# Designing a minibinder against a bacterial thioredoxin

How can a small helical protein cover exposed hydrophobic side chains while satisfying the polar and charged groups around them? That was the problem posed by a largely helical site on thiol reductase thioredoxin from a Nitrospirota bacterium. All structures and binding outcomes here were computed rather than measured.

Target sequence: MANDTALLRCRSCKALNRVPVKKLTQNPLCGKCKALLDFPFQAVAATAASFDQELASWLETVLVVFWAKGNDLWKKIEPAVADIAFAQAGRLKVIKVDLDAEPGLALLFSVQTAPTFLTFRDSKQLGRLDGAPREASELAQWVQSSMS

Starting binder, 73 residues: MISEEDLERLKEQVKIFLKMTVSDRIEVILILIRRYERNPDDPEAQAELLFKIIIFAIAYIISRIENGDLDDQ

Predicted structure:
Amino acid sequence: MANDTALLRCRSCKALNRVPVKKLTQNPLCGKCKALLDFPFQAVAATAASFDQELASWLETVLVVFWAKGNDLWKKIEPAVADIAFAQAGRLKVIKVDLDAEPGLALLFSVQTAPTFLTFRDSKQLGRLDGAPREASELAQWVQSSMS
Amino acid sequence: MISEEDLERLKEQVKIFLKMTVSDRIEVILILIRRYERNPDDPEAQAELLFKIIIFAIAYIISRIENGDLDDQ
């Protein structure tokens, strides 16, 4: 189990780097090309153009949320998503996609409503949750089950 | 091999695709191409992505032949 390290793909040279989780906050460099290995500690917004690079840069578990401005369910669960992104940094990457701005991504993942959550590992989809659970703890439990 | 459920999902995706603007249809195909390029070491994933790219490209071409496509919107 690699809960003390994470696999990151360098955005510049595509080399895989295994980094101790404790060192993610210390601006780690790619072992091959010395470019910065960036890992966000909050949810990253992705577009059609950036989504696949964002997904590929983290080989551990990725949580993707399709959200919509003005959606009441999203407004209610959004703080929990932000908390998960921070609390699970180094074990989980969170990507958010604006459902209204990204019809192509919505089509390809069969997402019709917000919020919709997808989990991935090594760019392969592991799971899907349509809508928001009533409680933040239920979302956290579902995300944790995808990380095992 | 593609399951009956997977085929029905793809048929529905194609119906939605055909109602999109030309710009959005091209973006769908570009997303699939980028995903194909990002998965060079997974031949099963690449085969599935290539199949989808072909299906959406054919749908696009047939739509232009039958109905005439609109210019960019």

The target presented Pro103, Leu107, Leu108 and Phe109 alongside polar Asp52, Ser110 and Lys124. The binder laid helix 1 against target Leu107, while helix 2 spanned the leucines and the stretch around target Ala48. Each mutant was compared with its parent sequence, the best design up to that point.

1. Binder arginine 9, which grazed target Ser110 from helix 1, was changed to glutamate, and glutamine 73, a loop residue without steady contact, to asparagine. With both applied, binding was predicted to be enhanced, and this became the parent sequence. Glu9 hydrogen-bonded to Ser110 while Asn73 stayed unengaged. The new bond was a plausible cause, though neither mutation was tested alone.

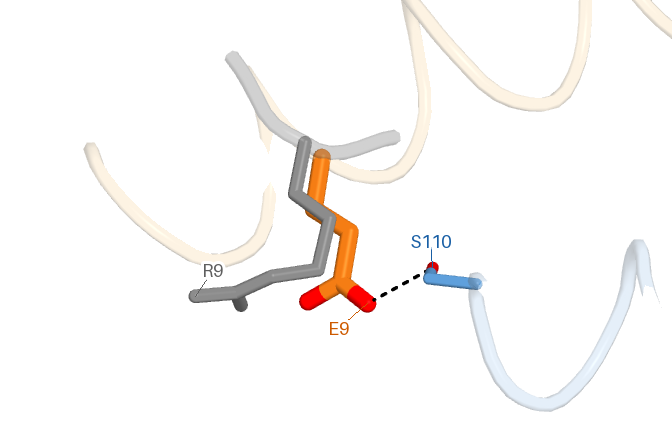
Arginine 9 to glutamate near target Ser110, with the old side chain gray, the new one orange and target residues blue. Each close-up shows one of several predicted models, with close polar atoms joined by dashes; the discussion ignores those that don't recur across predictions.

2. Loop methionine 20, resting on target Pro103 and Leu107, was changed to leucine, and glutamate 66, unengaged in helix 3, to alanine. The computed verdict was greatly worsened binding. Leu20 kept only Pro103, and binder Ile31 lost target Gly104 and Leu105, suggesting that the disturbance spread.

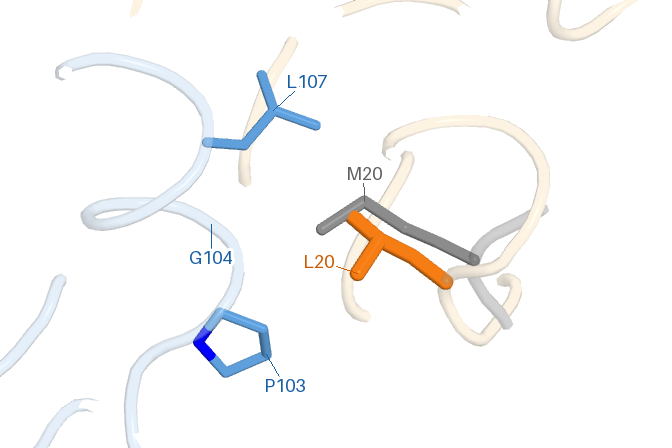
Methionine 20 to leucine, with target Pro103, Gly104 and Leu107.

3. Methionine 20 to leucine was made alone, again replacing the residue spanning target Pro103 and Leu107. The predicted call was far worse. Leu20 lost Leu107, and binder Ile31 lost target Gly104. This mutation was sufficient to do harm, probably because branched leucine lacked methionine's flexible reach.

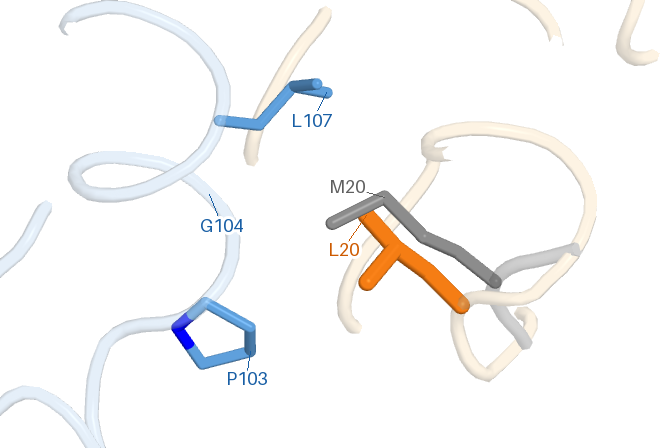
Methionine 20 to leucine beside target Pro103, Gly104 and Leu107.

4. Phenylalanine 17, against target Leu107, was changed to tryptophan, and helix 2 isoleucine 31, nestled among target Ala48, Gly104, Leu105 and Leu108, to lysine. The mutant was modelled as a severely compromised binder, with no reliable placement. Burying lysine's charge was probably costly, although tryptophan's bulk may have contributed.

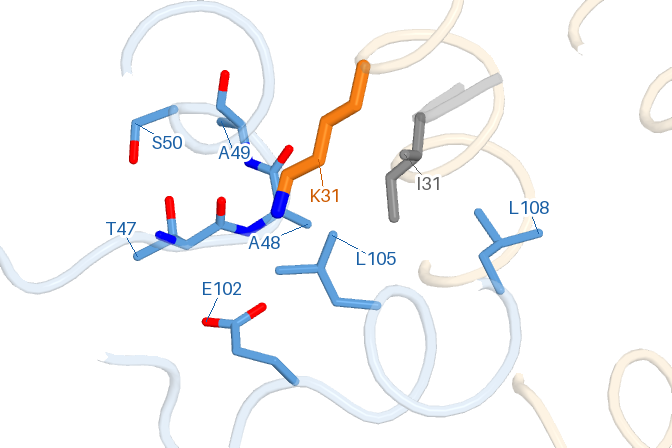
Isoleucine 31 to lysine, overlaid on the earlier pose near target Ala48, Glu102, Leu105 and Leu108.

5. Glutamine 13 to leucine was paired with arginine 38 to asparagine. Gln13 had hydrogen-bonded to target Ser110 and the backbone of Leu107 and Leu108; Arg38 had touched target Gln53 and formed a salt bridge with Asp52. Relative to the parent sequence, predicted binding weakened greatly. Leu13 touched Leu107 and Ser110 without hydrogen bonds, and Asn38 disengaged. Binder Phe56 gained target Leu107, but binder Asp42 lost target Lys124. The missing polar interactions likely explained the decline.

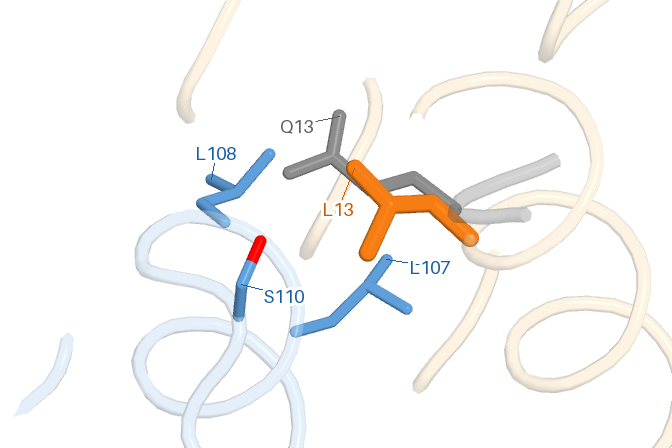
Glutamine 13 to leucine, with target Leu107, Leu108 and Ser110.

6. Glutamate 9, hydrogen-bonded to target Ser110, was changed to aspartate. This binder was expected to hold the target far more loosely. Asp9 made no lasting contact: it had the same charge but, one methylene shorter, apparently could not reach.

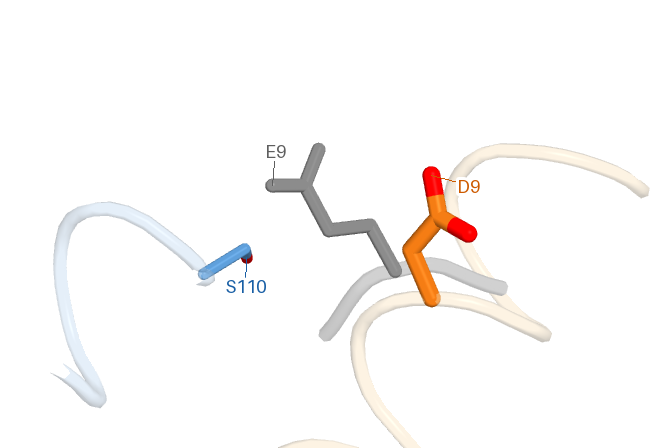
Glutamate 9 to aspartate, with target Ser110.

7. Isoleucine 16, lying against target Leu107 from helix 1, was changed to leucine. With this applied, predicted binding was sharply reduced. No trustworthy complex emerged, so contacts could not explain why an isomer fared so differently.

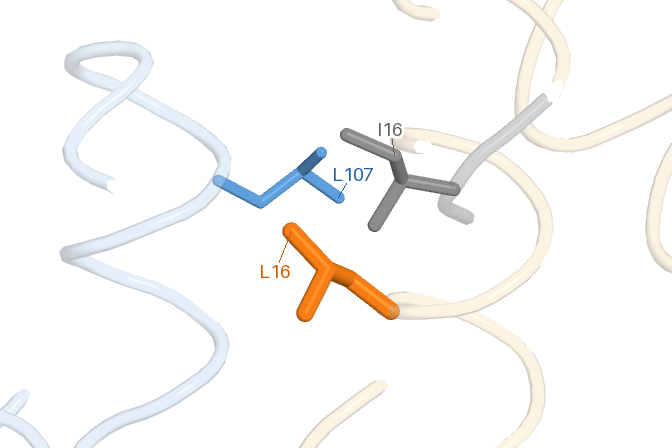
Isoleucine 16 to leucine, with target Leu107.

8. Isoleucine 16 to methionine and phenylalanine 17 to tyrosine altered two neighbours of target Leu107. The computed verdict was roughly steady binding, and the parent sequence was retained. Both new residues only brushed Leu107, and binder Gln13 stopped packing against it. Binder Asp24 and Phe56 gained target Pro103 and Leu107 respectively, perhaps compensating.

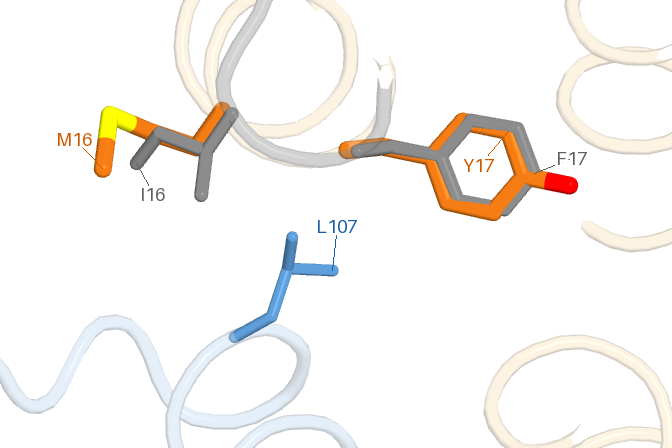
Isoleucine 16 to methionine and phenylalanine 17 to tyrosine, with target Leu107.

9. Arginine 35, touching target Asp52 from helix 2, was changed to tyrosine. The prediction came out far worse, without a dependable bound arrangement. The rigid ring or its hydroxyl may have fitted poorly.

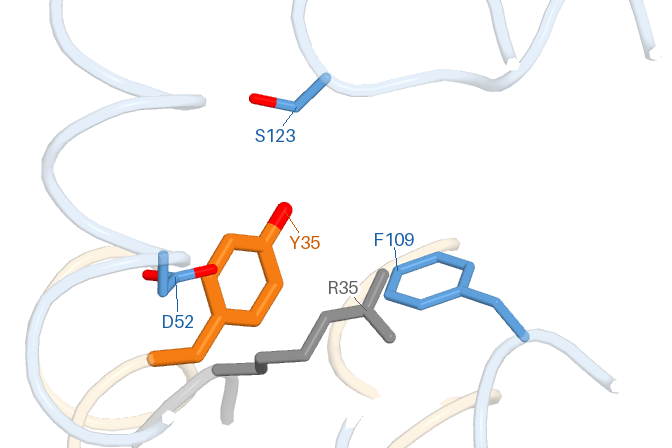
Arginine 35 to tyrosine, overlaid on the earlier pose near target Asp52, Phe109 and Ser123.

10. Helix 2 glutamate 27, against target Ala48, was changed to aspartate, and loop aspartate 42, salt-bridged to target Lys124, to asparagine. The mutant behaved computationally as a poorer binder. Asp27 kept Ala48 and binder Asp24 gained target Pro103, but neutral Asn42 lost the bridge, a possible cause.

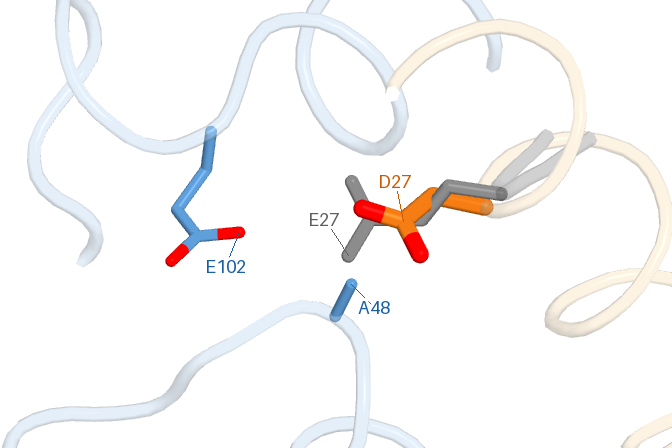
Glutamate 27 to aspartate, with target Ala48 and Glu102.

11. Phenylalanine 17, on target Leu107, was changed to aspartate, and helix 2 arginine 34, on target Ala49, to tyrosine. Predicted binding fell far below that of the parent sequence, and placement became uncertain. A charge beside leucine seemed unfavorable, but either mutation could have been responsible.

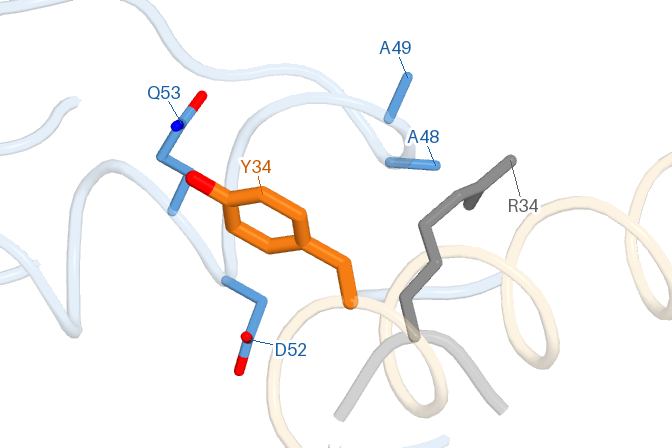
Arginine 34 to tyrosine, overlaid on the earlier pose near target Ala48, Ala49, Asp52 and Gln53.

12. Isoleucine 31, between target Ala48 and the helix bearing Leu108, was changed to leucine, and arginine 35, on target Asp52, to tyrosine. Much looser binding was predicted, with no credible complex. Tyrosine had already done this alone, so leucine's effect remained unknown.

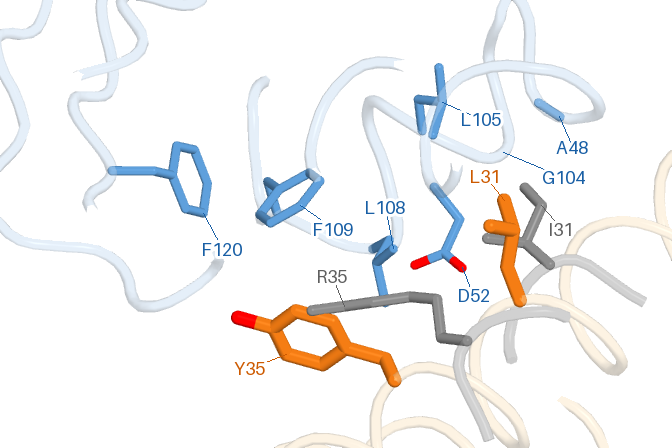
Isoleucine 31 to leucine and arginine 35 to tyrosine, with target Ala48, Asp52, Leu105, Leu108 and Phe109.

13. Isoleucine 55, in helix 3 without steady target contact, was changed to valine. With this mutation, modelled binding was greatly reduced, and the binder could not be placed reliably. Contacts offered no explanation; the smaller side chain may have loosened the binder's own core.

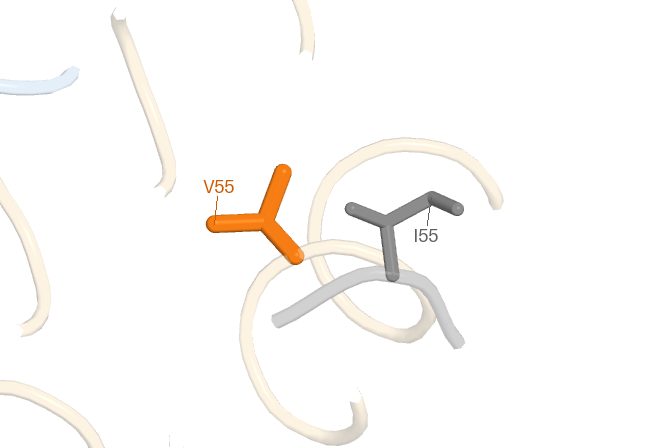
Isoleucine 55 to valine, overlaid on the earlier pose, with no target residue close enough to draw.

14. Glutamate 9, bonded to target Ser110, was changed to histidine, and helix 3 phenylalanine 56, skimming target Leu107 and Leu108, to isoleucine. The predicted verdict was much worsened binding, with no convincing placement. A lost hydrogen bond or altered helix packing could have contributed.

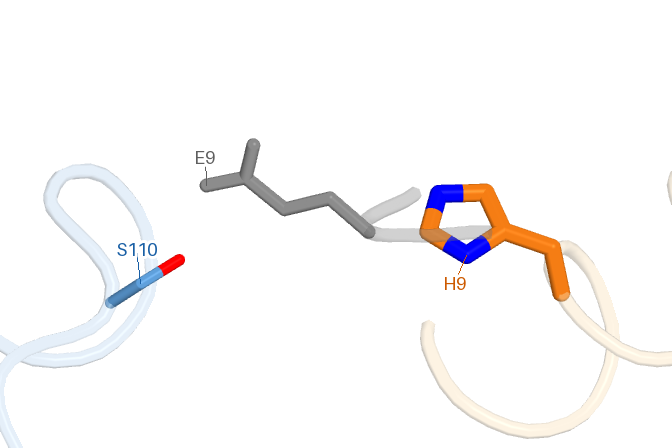
Glutamate 9 to histidine, overlaid on the earlier pose near target Ser110.

15. Glutamate 5 to alanine in helix 1 accompanied arginine 25 to glutamine in helix 2; neither residue had steadily touched the target. The computed call was better, and both mutations entered the parent sequence. They remained unengaged, but binder Ile16, Asp24 and Phe56 gained target Gln112, Pro103 and Leu107 respectively, while binder Asp42 lost its salt bridge. The benefit was presumably indirect.

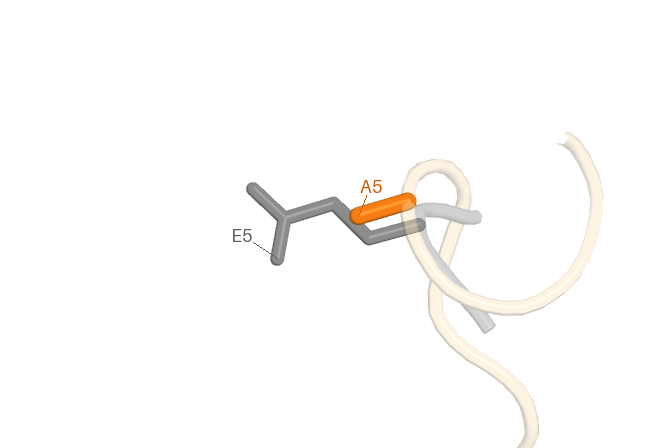
Glutamate 5 to alanine, with no target residue close enough to draw.

16. Arginine 35, salt-bridged to target Asp52, was changed to phenylalanine. The mutant was modelled as an improved binder and became the parent sequence. Phe35 settled against target Phe51, Asp52 and Phe109. Binder Arg34 reached Asp52, Asp42 regained target Lys124, and Ile16 lost target Gln112. Aromatic packing probably outweighed the surrendered charge pair. Tyrosine's earlier result therefore suggested a poorly accommodated hydroxyl, although its parent sequence differed.

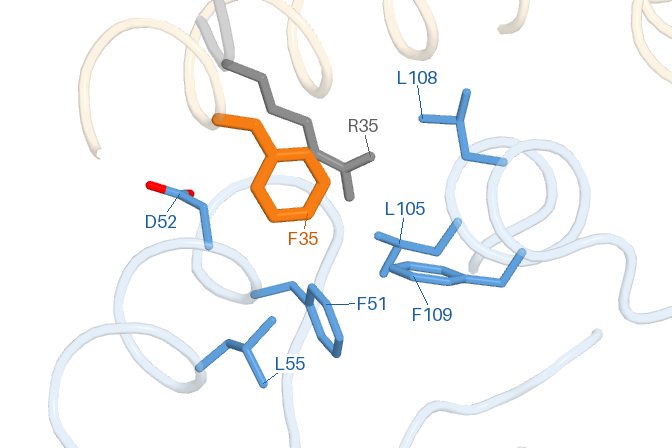
Arginine 35 to phenylalanine, with target Phe51, Asp52, Leu55, Leu105, Leu108 and Phe109.

17. Glutamate 27, touching target Ala48 near the like-charged target Glu102, was changed to aspartate. This binder was predicted to bind much like the parent sequence, which was kept. Asp27 retained Ala48, though binder Gln13 lost its bond to the target Leu108 backbone. This tolerance pointed toward Asn42 as the liability in mutant 10.

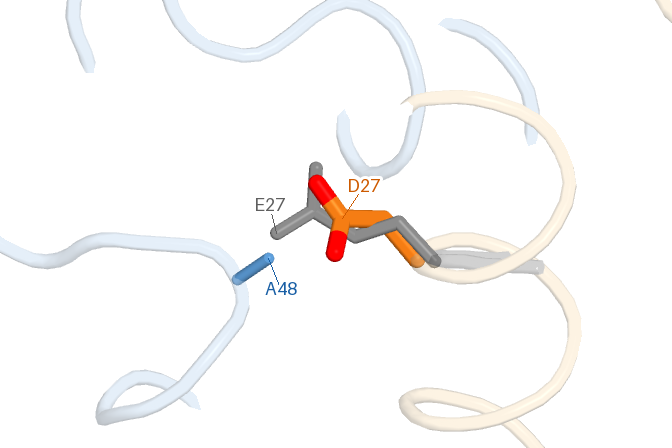
Glutamate 27 to aspartate, with target Ala48.

18. Phenylalanine 35, against target Phe51, Asp52 and Phe109, was returned to arginine, and tyrosine 60, unengaged in helix 3, was changed to phenylalanine. Computed binding weakened relative to the parent sequence. Arg35 bridged to Asp52 but lacked the aromatic contacts; binder Arg34 and Arg38 stopped packing against Asp52, and Asp42 lost target Lys124. This agreed with mutant 16, though Phe60 was not tested separately.

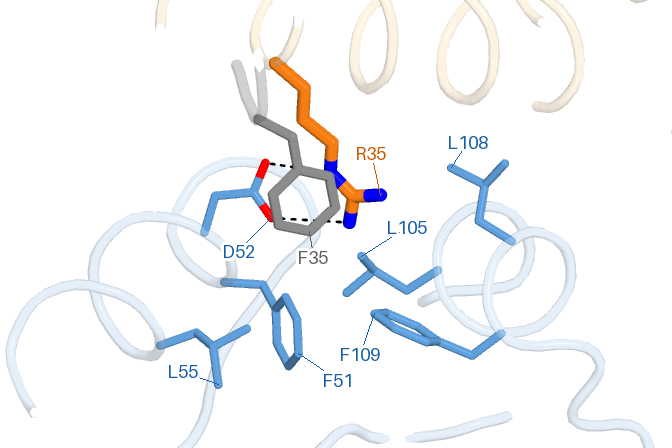
Phenylalanine 35 to arginine, with target Phe51, Asp52 and Phe109 among those drawn.

19. Glutamate 9, still bonded to target Ser110, was changed to aspartate in the updated parent sequence. Looser binding was predicted. Asp9 again lost Ser110, presumably for lack of reach, and a new contact between binder Arg38 and target Ala56 did not compensate.

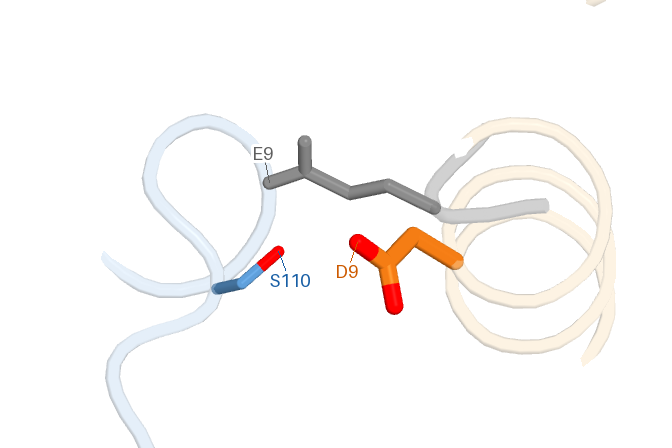
Glutamate 9 to aspartate beside target Ser110.

The best design was mutant 16, whose interface was confidently modelled and whose predicted binding far surpassed that of the start. It carried arginine 9 to glutamate, glutamine 73 to asparagine, glutamate 5 to alanine, arginine 25 to glutamine and arginine 35 to phenylalanine.

Final binder: MISEADLEELKEQVKIFLKMTVSDQIEVILILIRFYERNPDDPEAQAELLFKIIIFAIAYIISRIENGDLDDN

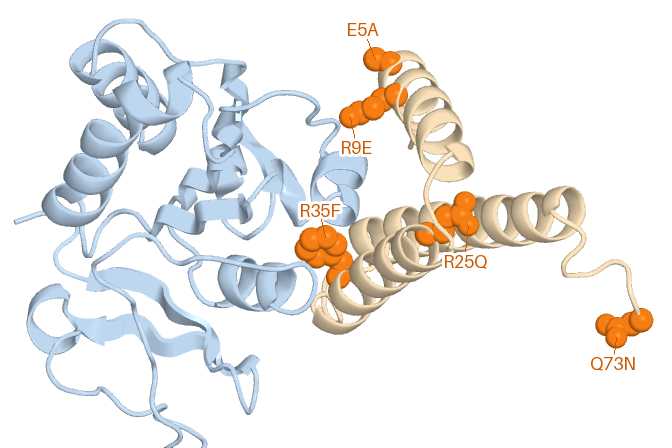
The final complex, with the target pale blue, the binder pale orange and side chains differing from the start as orange spheres.

The predictions favored closely fitted hydrophobic cover for the target's Pro103 to Leu108 stretch, supplied by binder Ile16, Met20, Val28, Ile31, Leu32 and Phe56, with phenylalanine at 35 meeting target Phe51 and Phe109. Around this patch they favored polar side chains with sufficient reach: binder Glu9 for target Ser110, and Gln13 for that serine and the nearby backbone. Complementary charges completed the interface, binder Arg34 and Arg38 pairing with target Asp52, and binder Asp42 with target Lys124.

The predictions disfavored shortening binder positions 9 or 55, leucine at 16 or 20, and tyrosine at 35. Paired mutations also argued, less directly, against charges at 17 or 31 and against removing the hydrogen bonds or charges of 13, 38 and 42. At this site, even conservative substitutions could carry a large predicted cost when they altered length or branching.